Biochemist: The target is a cyclophilin TM1367-like domain-containing protein from Desulfarculaceae: MPTPVRLVIEGLELLGHLDESPAGRALAVRLPLAWSAQRWGREYYGPLDQPVGEPAGEGRQEMAVGELAYHPESGLLCLFFGPTPMSRGDEPRAAFPVLPVGKLEGDWEALAALGPQAEGRLEAR

The starting nanobody, numbered sequentially along its chain, is: DVQLQESGGGLVQAGGSLRLSCAASGSLSSFYVVGWWRQAPGKEREFVARIDKDGDIKLADSVKGRFTISIDSAENTLALQMNRLKPEDTAVYYCFAFSYRQYWGQGTQVTVSS

Modelled complex:
């Protein structure tokens, strides 16, 4: 079953789930996780406070609004909520293939109003 | 540990041209994306142009047809050729590169007088 989660980031709360992929499960068993993120277009990305290994999965670059993804080689968690500098149109697009791990919902314009760096925490709910 | 340094900014009259260059301490081909952003006084930093690792080029609509982005392999520099400059192009121009981290230059001022 997908793991219900919340992401608390600079006082905002985004609700959603981690999926049942190997990467999603690897994150779920280590919750809660602290996240130090940087802004990149309509994406926040950054390292988690602990690595989650090298879970299996196929990465992709084209993402959806609200999608969480993980890059095992760098330990980066990514949250996409709109176009990035890599986008070729209006789609969220990662700079390199990332493993999708779940989806969040929330106020994307409130998230977009946060600064170039943000501290967050991913928690089971 | 990656350093980016812009050059080529300055004062130019409307309708003129400038060529910006960005030197990198490491090979530009090692980045997933390189490009240019700009910031006018009192405004947010905005996208201008980028080249990704596959050679795909994207330009902001406001500069399309006037600006050209390129990599000079011989000098390992990222360039922005700016033609038919307008006062609205006045800004600090930043070189940008990405490889798991964002790397930004210090910026170079471009001022377009009417």
């Amino acid at each position: 079953m997908p793991t219900p989660v919340r992401l608390v980031i600079e006082g905002l709360e985004l609700l959603g789930h981690l999926d049942e992929s190997p990467a999603g499960r690897a994150l779920a068993v280590r919750l809660p996780l602290a996240w130090s993120a940087q802004r990149w277009g309509r994406e926040y990305y950054g390292p988690l406070d602990q690595p989650v290994g090298e879970p299996a999965g196929e990465g992709r670059q084209e993402m959806a609004v609200g999608e969480l993804a993980y890059h095992p080689e760098s330990g980066l968690l990514c949250l996409f909520f709109g176009p990035t500098p890599m986008s070729r149109g209006d789609e969220p697009r990662a700079a390199f293939p990332v493993l999708p791990v779940g989806k969040l919902e929330g106020d994307w314009e409130a998230l977009a109003a946060l600064g170039p760096q943000a501290e967050g925490r991913l928690e089971a709910r | 540990d990656v350093q980016l340094q812009e050059s080529g900014g300055g004062l130019v009259q409307a309708g003129g041209s400038l060529r910006l260059s960005c030197a990198a301490s490491g090979s530009l081909s090692s980045f997933y994306v390189v490009g240019w952003w700009r910031q006018a006084p009192g405004k947010e930093r905005e996208f201008v142009a980028r080249i990704d690792k596959d050679g795909d080029i994207k330009l902001a609509d406001s500069v399309k047809g006037r600006f050209t982005i390129s990599i000079d392999s011989a000098e390992n520099t990222l360039a922005l050729q700016m033609n038919r400059l307008k006062p609205e192009d006045t800004a600090v121009y930043y070189c940008f590169a990405f490889s798991y981290r964002q790397y930004w230059g210090q910026g170079t001022q471009v001022t377009v007088s009417s």

Structural biologist: All structures and binding outcomes here are computational predictions, and none has been measured.

Biochemist: The first design makes three binder mutations: D to G at position 52 in CDR2, and F to K at 98 and R to I at 101 in CDR3. On the target, D52 touches M86 and salt-bridges R88, F98 contacts W40, Y45, A95 and F96, and R101 grazes Y45. Any predicted binding penalty?

Structural biologist: None; it's a large bonus, making this the current lead. G52 only brushes M86, K98 keeps W40 and A95, and I101 settles against Y45. Isoleucine may suit that aromatic ring, but contacts are lost overall, so they hardly explain the gain.

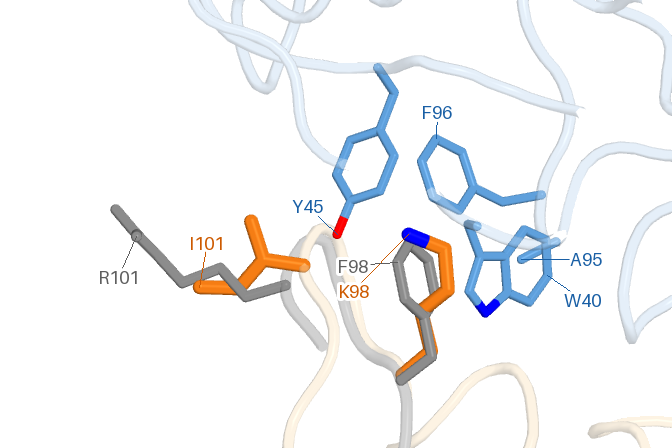
F to K at 98 and R to I at 101, old side chains gray and new orange, with target W40, Y45, A95 and F96 in blue. Dashes in these pictures mark polar contacts in a single prediction; only those that persist from model to model count as bonds in the text.

Biochemist: Characterise the predicted outcome of Y to F at position 100 with I to E at 101. Y100 lies against target H71, S74 and F96, and I101 against Y45.

Structural biologist: Impaired binding. F100 keeps those neighbours, while E101 trades Y45 for a hydrogen bond to target Q38. Losing either the hydroxyl or the hydrophobic contact could be responsible.

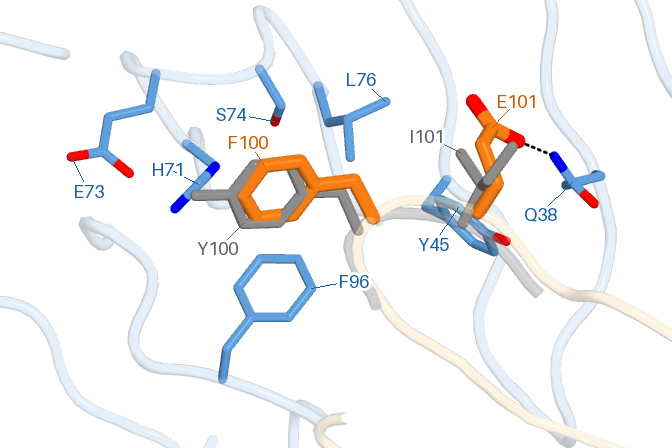
Y to F at 100 and I to E at 101, with target Q38, Y45, H71, S74 and F96.

Biochemist: Next come G to Q at position 52, D to H at 54 and S to D at 99. G52 skims target M86, D54 salt-bridges R88, and S99 skims F96. Is modelled binding tighter or looser?

Structural biologist: Much looser, with no reliable placement of the nanobody. Removing an acidic partner of R88 may hurt, though any of the three could matter.

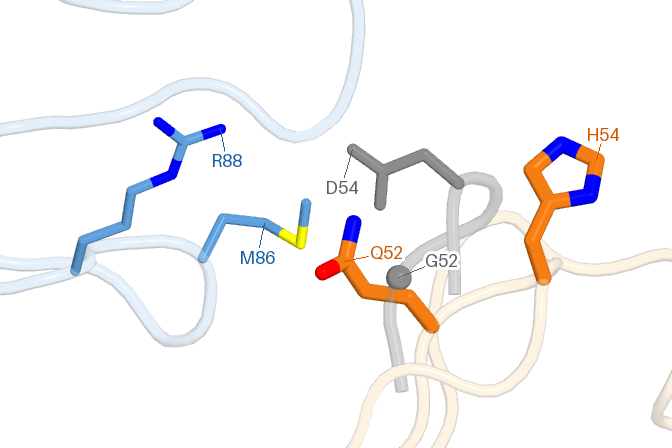
G to Q at 52 and D to H at 54, with target M86 and R88.

Biochemist: Binder Y32, in CDR1, rests on target A95 and F96, and I101 on Y45. Does Y to Q at position 32 with I to G at 101 improve predicted binding?

Structural biologist: No, it's a large regression, and the complex becomes uncertain. Glycine offers Y45 no side chain and may loosen CDR3, but I can't separate that from the mutation at 32.

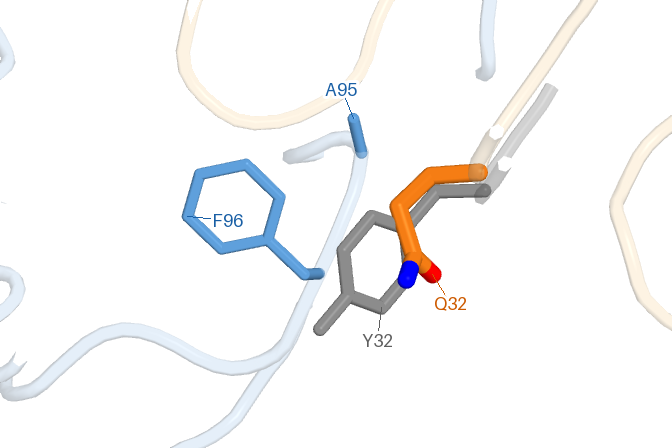
Y to Q at 32, with target A95 and F96.

Biochemist: Any computed penalty from Y to G at both positions 32 and 100? Both tyrosines touch target F96, with Y32 also reaching A95, and Y100 reaching H71 and S74.

Structural biologist: Yes, a heavy one, and no dependable binding mode emerges. Removing both rings probably leaves target F96 uncovered and the loops more flexible.

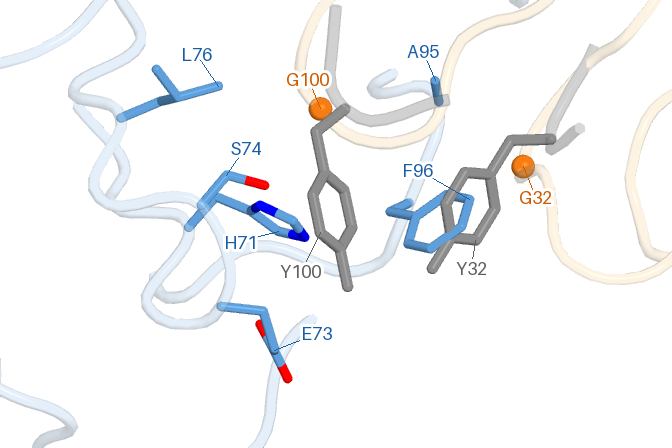
Y to G at 32 and 100, with target H71, S74, A95 and F96.

Biochemist: Characterise F to M at position 96, where the binder's own phenylalanine only grazes target W40.

Structural biologist: Improved predicted binding, so this becomes the current lead. M96 makes fuller contact with W40, and binder K98 gains a hydrogen bond to Y45, although binder R50 loses one to the S87 backbone. Flexible methionine probably fits against the tryptophan more easily than a rigid ring does.

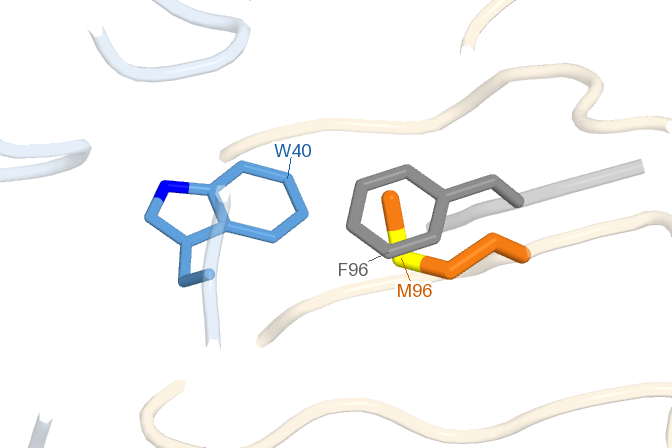
F to M at 96, with target W40.

Biochemist: Binder R50, in CDR2, touches target M86 and hydrogen-bonds to the backbone of P85 and M86. Is R to V at position 50 expected to bind more tightly or more loosely?

Structural biologist: More loosely. V50 touches P85 but cannot make those bonds, and new contacts from binder K58 to T84 and P85 don't compensate. That target loop seems to favor a long hydrogen-bond donor.

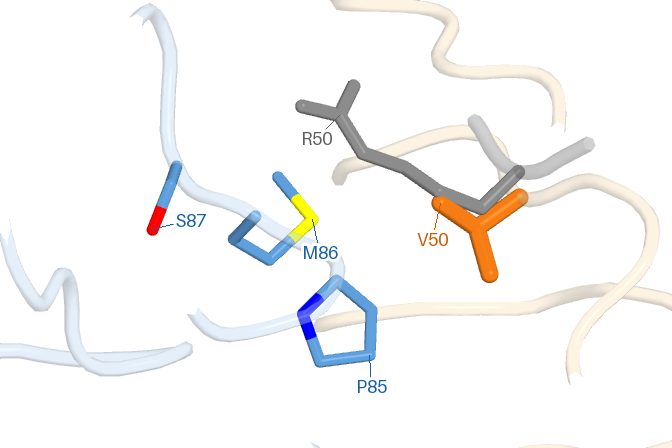
R to V at 50, with target P85, M86 and S87.

Biochemist: Take K to H at position 58, K to V at 98 and Q to T at 102. K58 hydrogen-bonds to the target's S87 backbone, and K98 contacts W40, A95 and Y45. Q102 lies against W40 and hydrogen-bonds to Q38, the R39 backbone and Y45. A predicted improvement?

Structural biologist: No, a steep regression, with no trustworthy arrangement of the pair. All three replacements are shorter and may fall short of their polar partners.

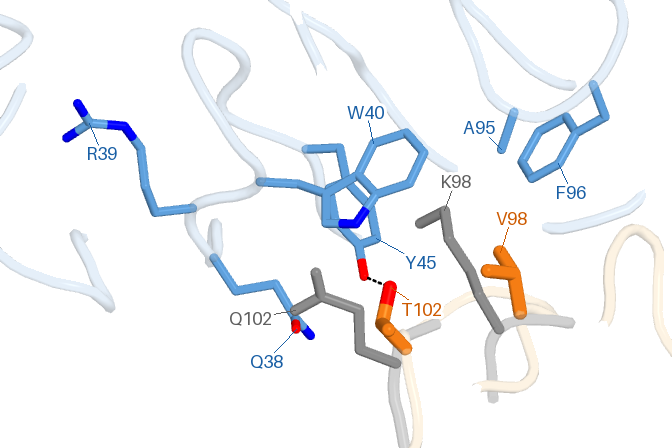
Q to T at 102 and K to V at 98, with target Q38, R39, W40, Y45 and A95.

Biochemist: Any modelled penalty from K to E at position 58, S to L at 99 and Q to Y at 102? K58 bonds to target S87, S99 brushes F96, and Q102 engages Q38, R39, W40 and Y45.

Structural biologist: Yes, a large one, and the docking is unresolved. Glutamate cannot donate to a backbone carbonyl, and tyrosine may crowd glutamine's site, but neither is tested alone.

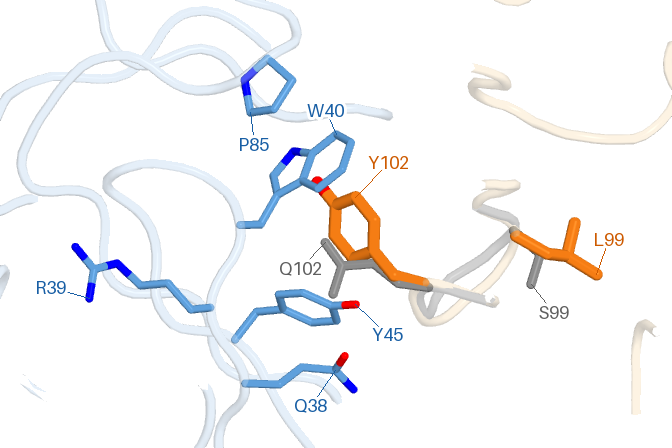
Q to Y at 102 and S to L at 99, laid onto the earlier design's pose, with target Q38, R39, W40 and Y45.

Biochemist: Characterise Q to M at position 102 alone, replacing the glutamine that touches target W40 and hydrogen-bonds to Q38, R39 and Y45.

Structural biologist: Impaired predicted binding. M102 touches Q38 and W40 without those hydrogen bonds, and binder I101 slips off Y45. Methionine is similar in size, so the amide's polarity probably matters along these target strands.

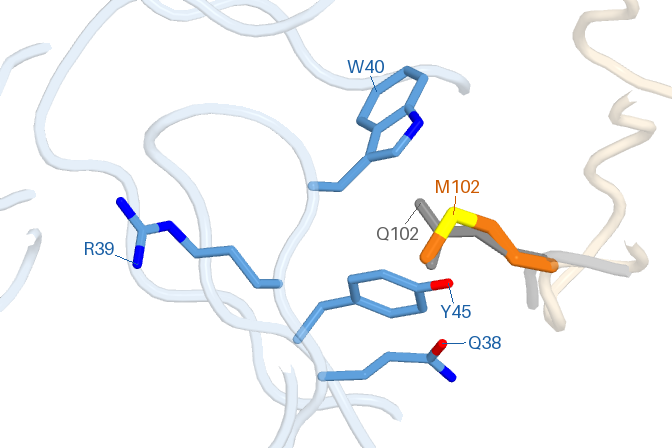
Q to M at 102, with target Q38, R39, W40 and Y45.

Biochemist: Now Y to N at position 32 and K to F at 98. Y32 covers target A95 and F96, while K98 touches W40 and A95 and hydrogen-bonds to Y45. Tighter or looser in the prediction?

Structural biologist: Far looser, without a convincing complex. Phenylalanine cannot keep lysine's hydrogen bond, which may contribute, but this pair alone can't assign the blame.

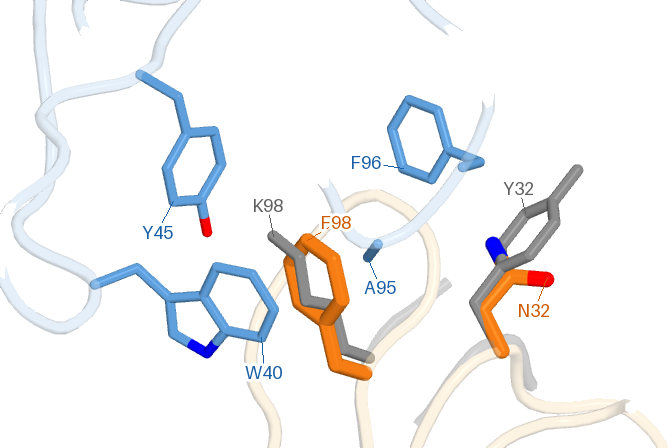
K to F at 98 and Y to N at 32, with target W40, Y45, A95 and F96.

Biochemist: Do Y to W at position 32, V to I at 33 and Y to F at 100 improve computed binding? On the target, Y32 meets A95 and F96; V33 meets W40, M86 and A95; and Y100 meets H71, S74 and F96.

Structural biologist: No, they are a regression. W32 adds P97, I33 swaps A95 for P85, and F100 loses H71. Binder I101 and Q102 also lose contacts with Y45 and W40, so extra CDR1 bulk may displace CDR3.

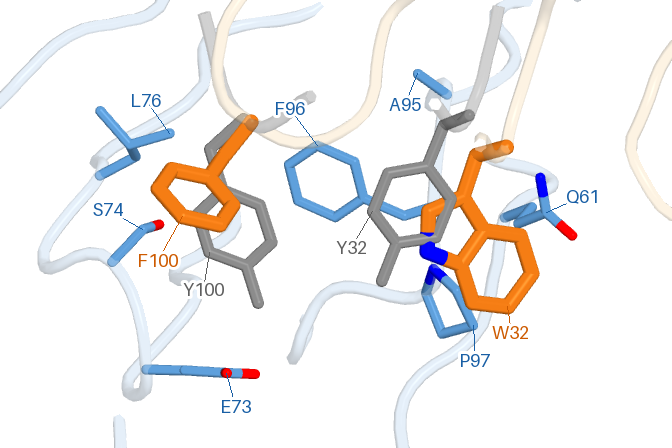
Y to F at 100 and Y to W at 32, with target S74, A95, F96 and P97.

Biochemist: Any predicted penalty from S to R at position 30, V to I at 33 and K to F at 98? S30 has no lasting target contact, V33 touches W40, M86 and A95, and K98 engages W40, A95 and Y45.

Structural biologist: Yes, a severe one. R30 finds no steady partner, I33 again swaps A95 for P85, and F98 touches Y45, A95 and F96 but not W40. Both designs restoring F98 fare badly, which suggests lysine suits this spot better.

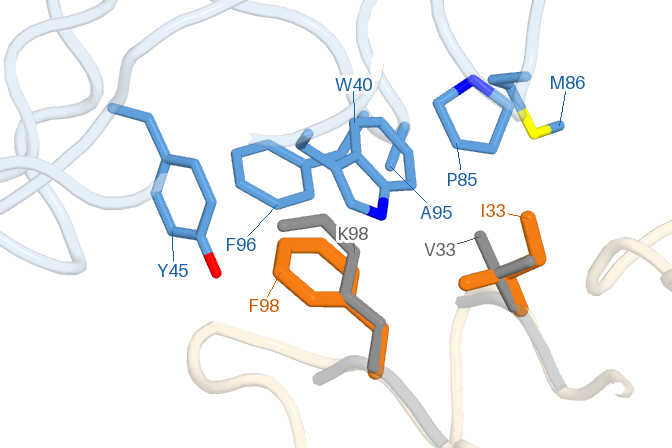
K to F at 98 and V to I at 33, with target W40, Y45, P85, M86, A95 and F96.

Biochemist: Characterise Y to L at position 32 with Y to N at 100. Y32 borders target A95 and F96, and Y100 borders H71, S74 and F96.

Structural biologist: Greatly impaired predicted binding, with no well-defined orientation. As with the glycine pair, both rings are gone, so target F96 may need at least one aromatic neighbour.

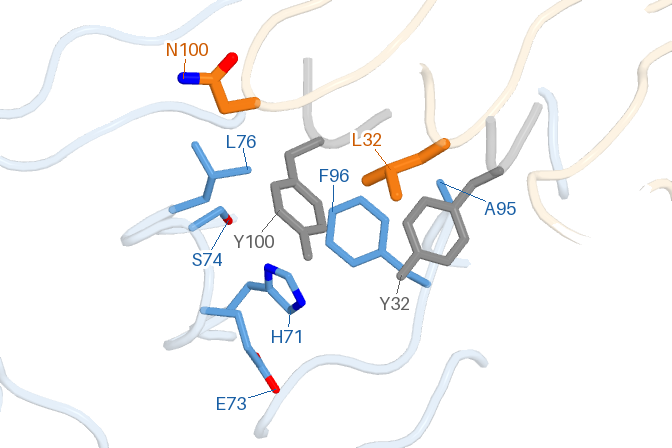
Y to N at 100 and Y to L at 32, with target H71, S74, A95 and F96.

Biochemist: V33 sits among target W40, M86 and A95, and I101 against Y45. With V to W at position 33 and I to T at 101, is expected binding tighter or looser?

Structural biologist: Much looser, and the nanobody has no clear placement. Tryptophan is probably too big for valine's niche, and threonine offers Y45 less hydrophobic surface.

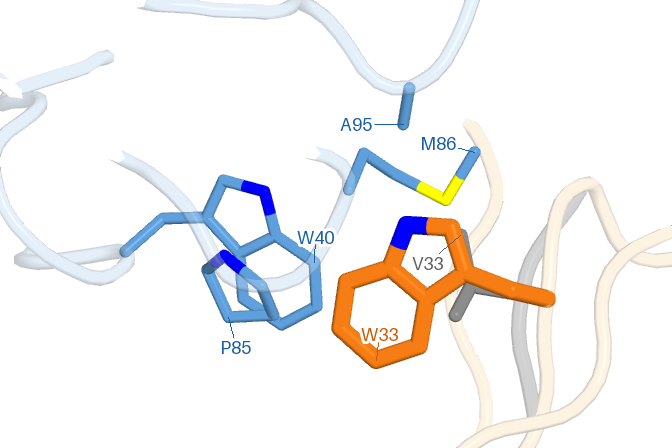
V to W at 33, laid onto the earlier design's pose, with target W40, P85, M86 and A95.

Biochemist: Does Y to N at position 32 with S to R at 99 improve predicted binding? Y32 contacts target A95 and F96, while S99 only skims F96.

Structural biologist: Yes, greatly, and this becomes the current lead. N32 keeps F96, and R99 still just skims it. The gains lie elsewhere: binder Y100 now touches and hydrogen-bonds to target E73, and I101 reaches L76. CDR3 may sit better, though I can't credit either mutation alone. N32 also appears in a poor design with F98, so context evidently matters.

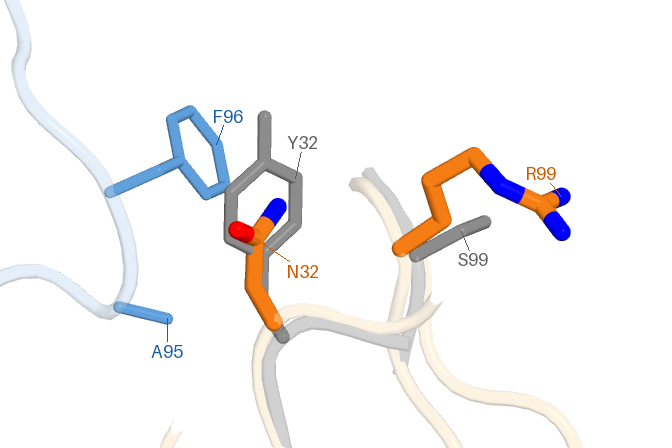
Y to N at 32 and S to R at 99, with target A95 and F96.

Biochemist: Any modelled penalty from G to V at position 52, I to V at 101 and Q to S at 102? G52 grazes target M86, I101 touches Y45 and L76, and Q102 lies against W40 and hydrogen-bonds to Y45.

Structural biologist: Yes, a penalty. V52 presses on M86, V101 keeps both partners, and S102 keeps the Y45 bonds but loses W40. Binder N32, V33 and R50 each lose a contact too. Serine may be too short, or V52 may nudge its neighbours.

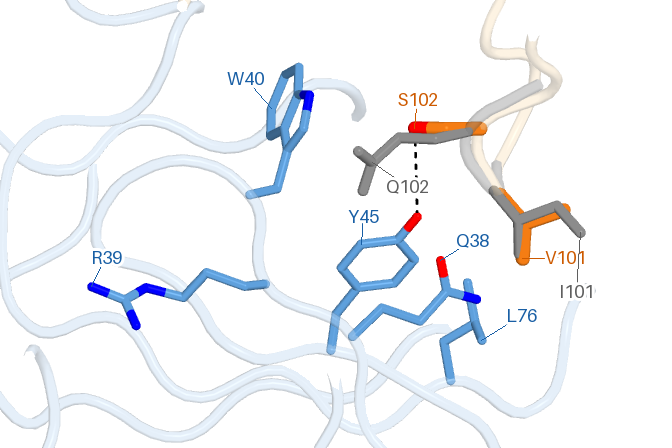
Q to S at 102 and I to V at 101, with target W40, Y45 and L76.

Biochemist: Characterise R to K at position 50 with K to R at 98. R50 hydrogen-bonds to the target's P85 and M86 backbone, and K98 touches W40 and A95 and hydrogen-bonds to Y45.

Structural biologist: Impaired predicted binding. K50 still touches M86 and R98 keeps its neighbours, but both lose their hydrogen bonds, and binder D56 loses its salt bridge to R88. Preserving charge apparently isn't enough without the right geometry.

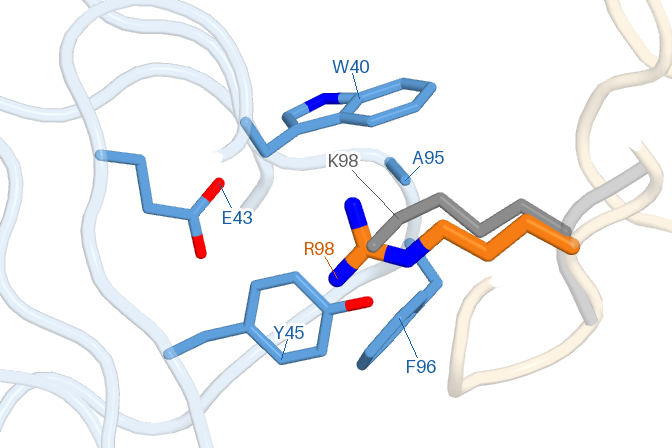
K to R at 98, with target W40, Y45 and A95.

Biochemist: Which design is best overall?

Structural biologist: The current lead, carrying N32, G52, M96, K98, R99 and I101. It has a confidently modelled interface and far better predicted binding than the start: DVQLQESGGGLVQAGGSLRLSCAASGSLSSFNVVGWWRQAPGKEREFVARIGKDGDIKLADSVKGRFTISIDSAENTLALQMNRLKPEDTAVYYCMAKRYIQYWGQGTQVTVSS

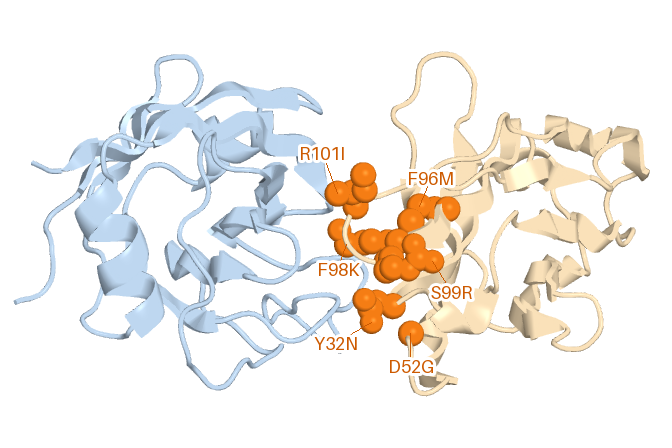
The final complex, target pale blue and binder pale orange, with side chains that differ from the start as orange spheres.

Biochemist: What does this target want from a binder?

Structural biologist: Around target W40 and Y45, the predictions favor flexible methionine at binder position 96, lysine at 98, a hydrophobic side chain at 101, and glutamine's hydrogen bonding at 102. Tyrosine at 100 covers target H71, S74 and F96 and bonds to E73. Position 32 needs no ring when N32 accompanies R99.

Along the target loop from P85 to R88, they favor R50 and K58 as donors to the backbone, framework W37 against P85, and acidic D56 beside R88. Compact V33 fits among target W40, M86 and A95.

They disfavor valine at 50 and methionine at 102. With less certainty, since those mutations come in combinations, they also disfavor extra bulk at 33 or 52, restoring F98, and replacing Y100.